# Fitting a helical minibinder to NADH-quinone oxidoreductase subunit C

This site on bacterial NADH-quinone oxidoreductase subunit C mixes exposed hydrophobic side chains with charged and polar groups. A binder must cover the greasy patches while compensating any polar group it pulls out of water.

Target sequence: MDMAINKLQAQFPDEIVDVYEFRGDATVTVKPEKLVEICEFLRDDPETSFRYLSSVSGVDYHPASPRFAATYHLYSHQNRNRIALKAFCANDDAPALPSVVSVWSTADWHEREAYDLVGIKFSGHPDLRRILTPPECEGYHPLRKDYPQEGY

Starting binder, 86 residues in four helices: LRELFRRAFRAMRAYNRVLDGPPAALTSPEGRRITREMYRALVKYYGALAAAVTDRRTKRDIQRLADRSRIRLDRAEAEAAERARQ

All structures and binding effects described here are computed, and would need experiments to confirm them. Each round makes replacements in the current lead, the best design so far, and is judged against it.

## Round 1: R64L

Binder Arg64, on helix 4, rests against target Trp109. With leucine there, computed binding holds steady, and the starting design stays. Leucine touches the same ring, suggesting that this contact needs hydrocarbon more than charge.

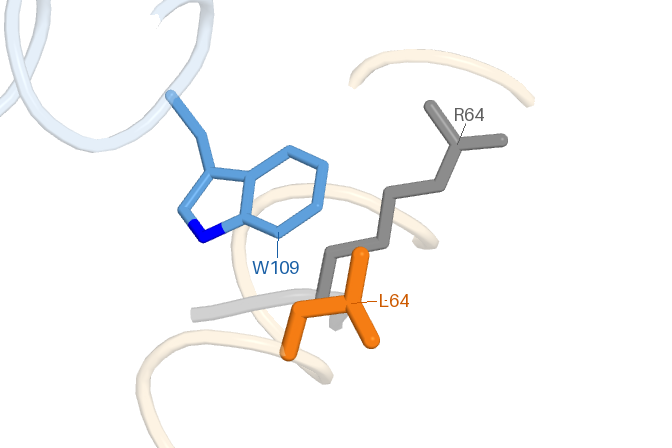
R64L beside target Trp109, with the old side chain gray, the new one orange and target residues blue. These views use one predicted model apiece and draw its polar contacts as dashes; a bond that most other predictions lack is treated as absent in the text.

## Round 2: T58R

Binder Thr58, on helix 4, hydrogen-bonds to target Arg129 and touches Ile131. Arginine sends computed binding sharply up, giving a new lead. Arg58 keeps the Ile131 contact and hydrogen-bonds to that residue's backbone, probably helped by its longer reach. Binder Arg13 also gains contact with target Gln149.

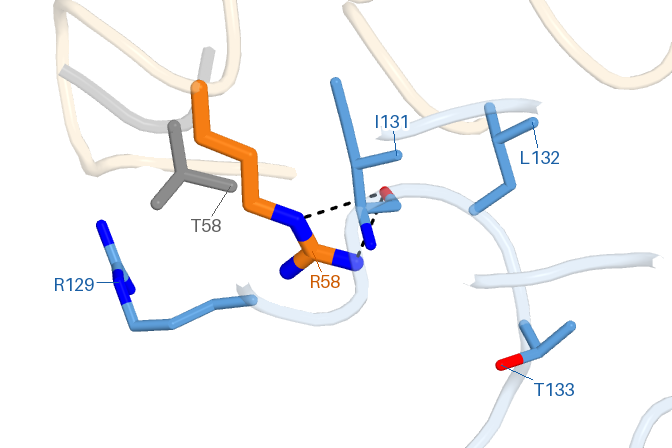
T58R with target Arg129, Ile131 and Leu132.

## Round 3: R13L

Leucine replaces binder Arg13, the helix 1 residue now lying against target Gln149. Computed binding goes far down, so arginine stays. No reliable bound arrangement emerges, though a long, polar side chain may suit the neighboring glutamine better.

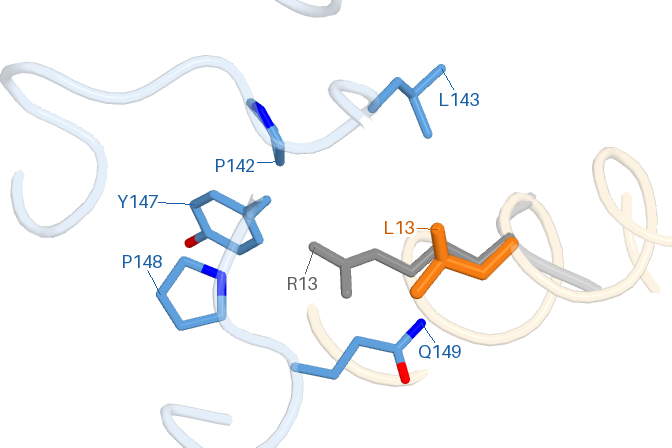
R13L overlaid on the earlier pose, near target Leu143, Tyr147 and Gln149.

## Round 4: Y45L

On helix 3, binder Tyr45 hydrogen-bonds to the backbone of target Leu132. With leucine, computed binding drops steeply, and the lead stands. The variant cannot be placed with confidence; losing the hydroxyl, the ring's bulk or both could be responsible.

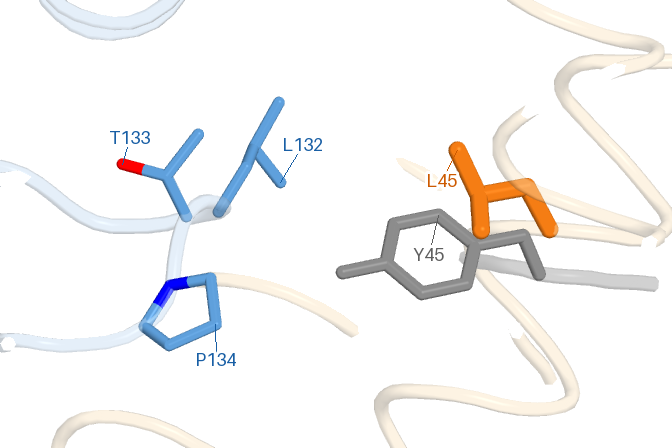
Y45L beside target Leu132, Thr133 and Pro134.

## Round 5: Y46N

Neighboring binder Tyr46 hydrogen-bonds to target Glu113 and leans on Leu132. Asparagine takes computed binding down and is discarded. It only grazes Leu132, and the binder shifts. Although polar, asparagine is probably too short for either of tyrosine's jobs.

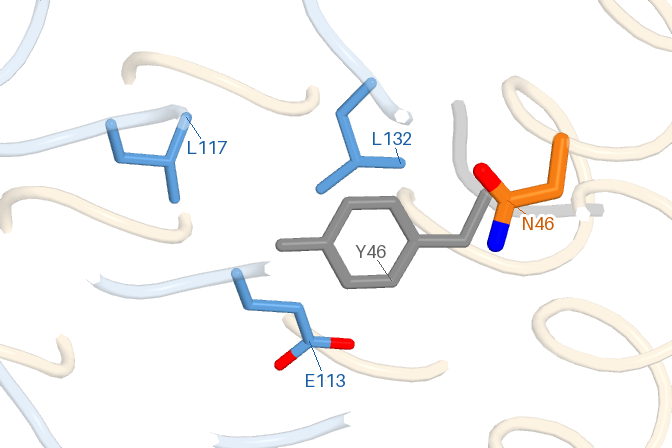
Y46N with target Glu113, Leu117 and Leu132.

## Round 6: A24G+R57E+R64I

Binder Ala24, on helix 2, skims target Phe22. On helix 4, binder Arg57 forms salt bridges with target Asp108 and Asp127, while Arg64 meets target Trp109. Replacing all three drives computed binding far down, and none is kept.

The binder shifts, with Ile64 still on target Trp109, Gly24 brushing target Tyr20 and Glu57 scarcely reaching target Arg129. Charge reversal near two aspartates is a plausible cause, but its effect is not isolated.

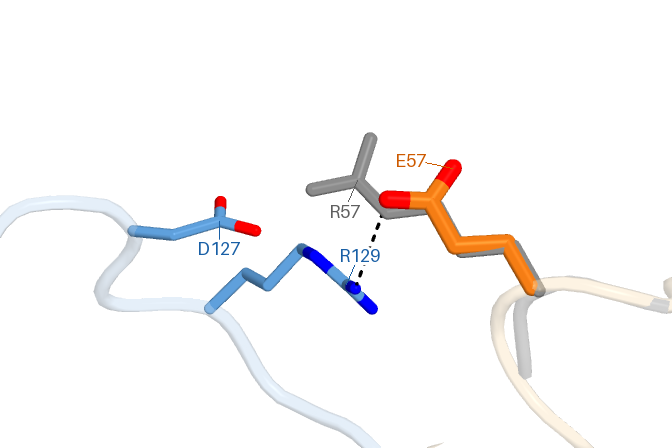
R57E near target Asp127 and Arg129, with the old binder overlaid on the new pose.

## Round 7: R72E

Binder Arg72, on helix 4, makes only glancing contact with target Ser54 and Ser55. Computed binding goes up with glutamate, which joins the lead. Its hydrogen bond to Ser54 likely helps, as may new contacts from binder Leu19 and Asp20 to the target's Val59 and Tyr61 patch.

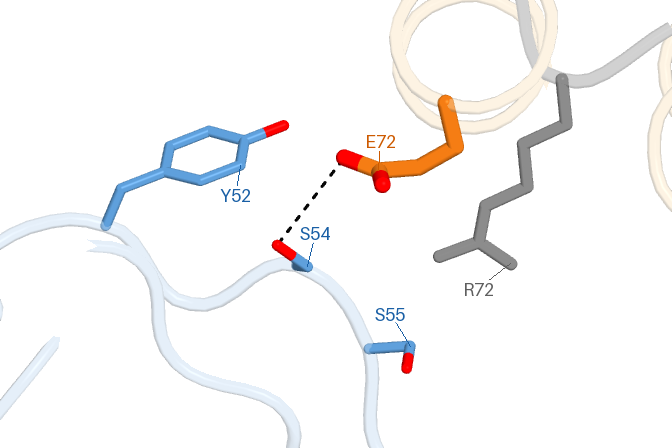
R72E with target Tyr52, Ser54 and Ser55.

## Round 8: L19F

Binder Leu19, on helix 1, touches target Val59 and hydrogen-bonds through its backbone to target Tyr61. Phenylalanine brings computed binding down, so leucine remains. The ring contacts target Val59, Tyr61 and Thr71, but binder Asp20 loses its Tyr61 contact. The added bulk may displace a useful neighbor.

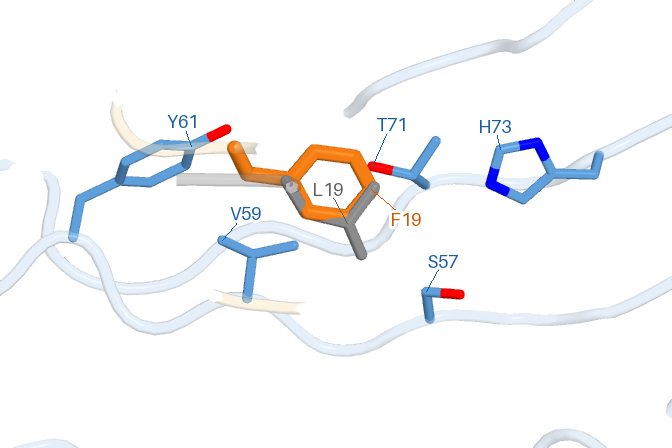
L19F among target Val59, Tyr61 and Thr71.

## Round 9: E72D

Binder Glu72, hydrogen-bonded to target Ser54, is shortened by one carbon. Computed binding falls sharply, and glutamate is retained. Asp72 bonds to both target Tyr52 and Ser54, so its own contacts do not explain the drop. The cost may lie elsewhere: binder Arg68 leaves target His110, and binder Arg13 leaves target Gln149.

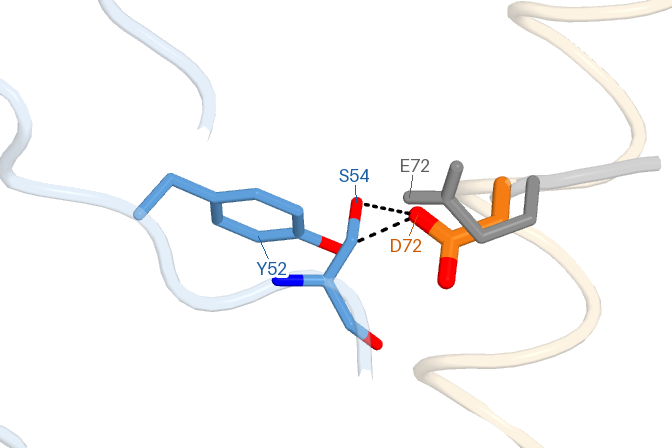
E72D beside target Tyr52 and Ser54.

## Round 10: N16Y+Y45G+R57F

Binder Asn16, on helix 1, lightly brushes target Gly58, Val59, Asp60 and Leu143. Binder Tyr45 bonds to the target's Leu132 backbone, and Arg57 pairs with two target aspartates. With all three replaced, computed binding goes far down, leaving the lead unchanged. No dependable pose is predicted. Crowding at 16, a lost hydrogen bond and lost salt bridges could each contribute.

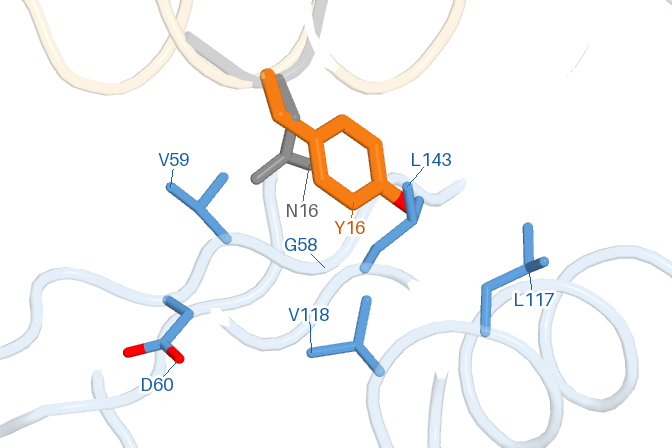
N16Y overlaid on the earlier pose, near target Val59, Asp60 and Leu143.

## Round 11: M12T

On helix 1, binder Met12 nestles against target Leu117 and Leu143. Threonine pushes computed binding steeply down and is set aside. It reaches only Leu143, and several contacts around binder helix 2 disappear. A short, polar side chain seems unable to span the two leucines.

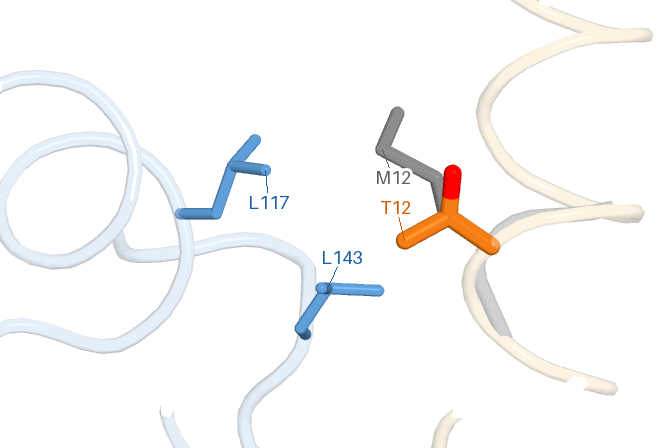
M12T with target Leu117 and Leu143.

## Round 12: N16S+L19H+D20Y

These helix 1 replacements alter the binder's loosely engaged Asn16, its Leu19 against target Val59, and its Asp20, which touches target Tyr61 and pairs with Lys145. Computed binding goes down, and the current lead stays.

Ser16 has no lasting contact, His19 meets target Val59 and Thr71, and binder Tyr20 lies against target Val59, Tyr61 and Lys145. The extra packing may not repay the lost salt bridge, though the three effects cannot be separated.

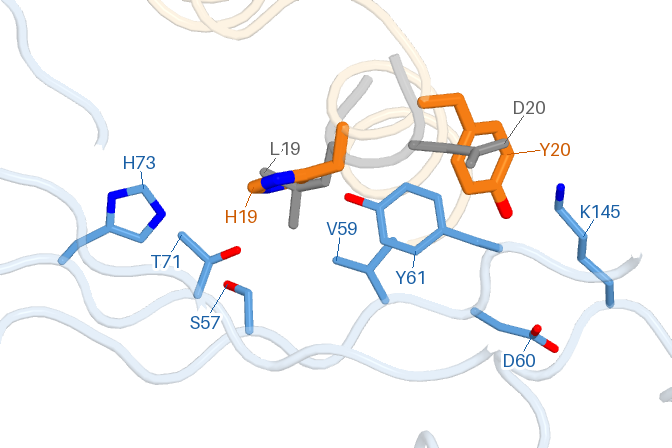
L19H+D20Y with target Val59, Tyr61, Thr71 and Lys145.

## Round 13: D20E

Binder Asp20, still against target Tyr61 and Lys145, is lengthened by one carbon. Computed binding rises, and this variant becomes the lead. Glu20 keeps both the packing and the salt bridge. The contacts do not explain the gain, though extra reach may ease their geometry.

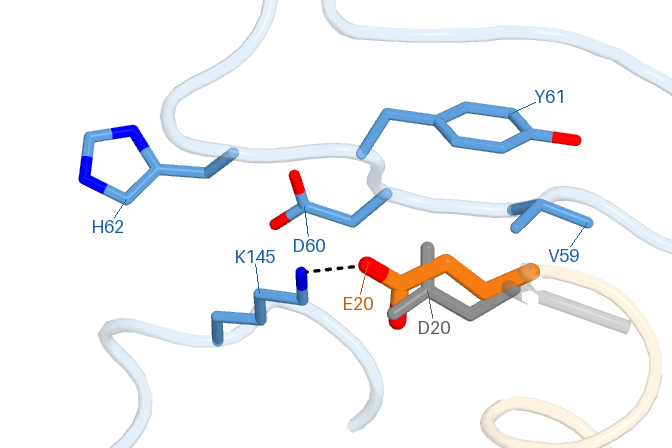
D20E beside target Tyr61 and Lys145.

## Round 14: F5R+R64K+R68L

Binder Phe5, on helix 1, touches target Pro134 and Cys137. On helix 4, Arg64 meets target Trp109, while Arg68 contacts target Ser54 and Trp109, hydrogen-bonds to His110 and pairs with Glu113. Together the replacements move computed binding up, and all are carried forward.

Arg5 now rests on target Tyr152, Lys64 stays on Trp109, and Leu68 covers target Thr106 and His110. Binder Phe9 and Leu26 gain contacts with target Leu117 and His73, respectively. The target's Leu132 backbone trades its hydrogen bond with binder Tyr45 for one with Arg58. New packing may outweigh the lost polar contacts, but no single replacement can take the credit.

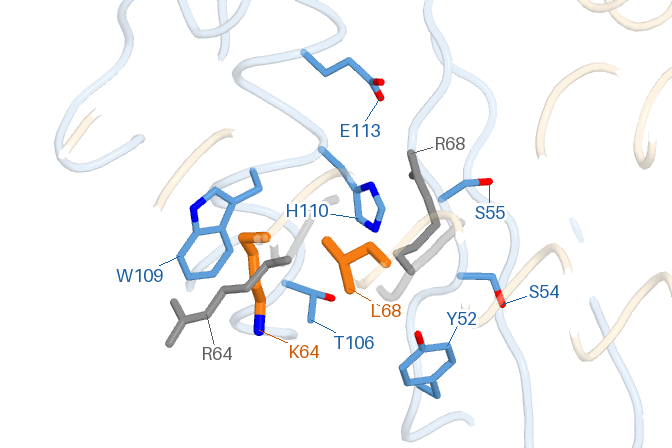
R64K+R68L near target Thr106, Trp109, His110 and Glu113.

## Round 15: Q63E

Binder Gln63, on helix 4, has no persistent target contact. Glutamate leaves computed binding essentially unchanged and is not adopted. It finds no partner either, which probably explains why the added charge matters little.

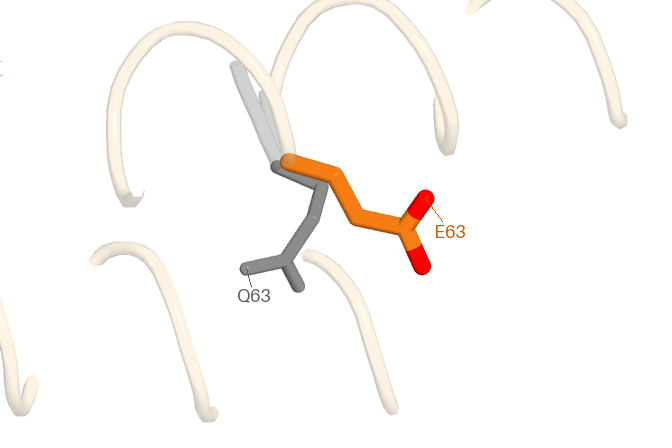
Q63E, with no target residue close enough to draw.

## Round 16: T27I

Binder Thr27, on helix 2, sits against target Asp25. With isoleucine, computed binding stays level, so threonine remains. Ile27 adds contact with target Phe22, and binder Arg32 pairs with Asp25. The contacts leave it unclear why these additions bring no benefit.

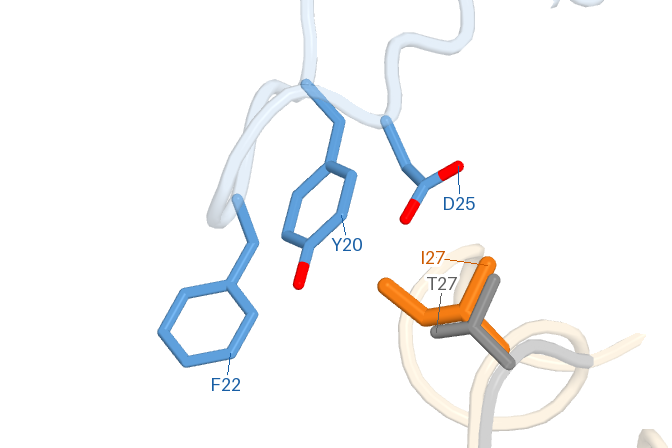
T27I with target Tyr20, Phe22 and Asp25.

## The resulting design

The best design is the round 14 lead, F5R+D20E+T58R+R64K+R68L+R72E. Its computed binding is far above the starting design's, and its interface is confidently predicted.

Final sequence: LRELRRRAFRAMRAYNRVLEGPPAALTSPEGRRITREMYRALVKYYGALAAAVTDRRRKRDIQKLADLSRIELDRAEAEAAERARQ

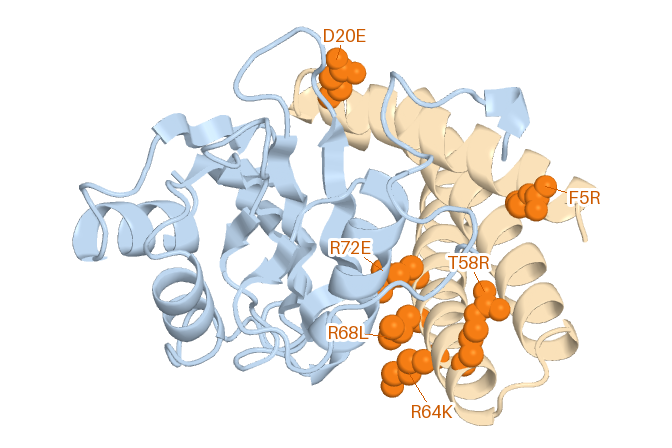
The final complex, with the target pale blue, the binder pale orange and side chains that differ from the start as orange spheres.

## What this target wants from a binder

The predictions favor hydrophobic coverage of three areas: binder Phe9 and Met12 over target Leu117 and Leu143, binder Leu19 on target Val59, and binder Ile62, Leu65 and Leu68 across target Leu132, Trp109 and His110. Binder Tyr46 combines packing with a hydrogen bond to target Glu113. Tyrosine is also favored at binder position 45, although its hydrogen bond is absent from the final model.

Around these patches, the predictions favor long polar side chains. Binder Arg58 reaches the target backbone, Arg13 meets target Gln149, and Arg57 pairs with target Asp127. Glutamate outperforms aspartate at binder positions 20 and 72, facing target Lys145 and Ser54.

Binder positions 27, 63 and 64 tolerate the single replacements tried. The predictions discourage the smaller side chains tested at 12, 13, 45 and 46, phenylalanine at 19 and, less certainly, losing the positive charge at 57. Extra contacts alone do not reliably raise computed binding, so each replacement is best judged along with what its neighbors gain or lose.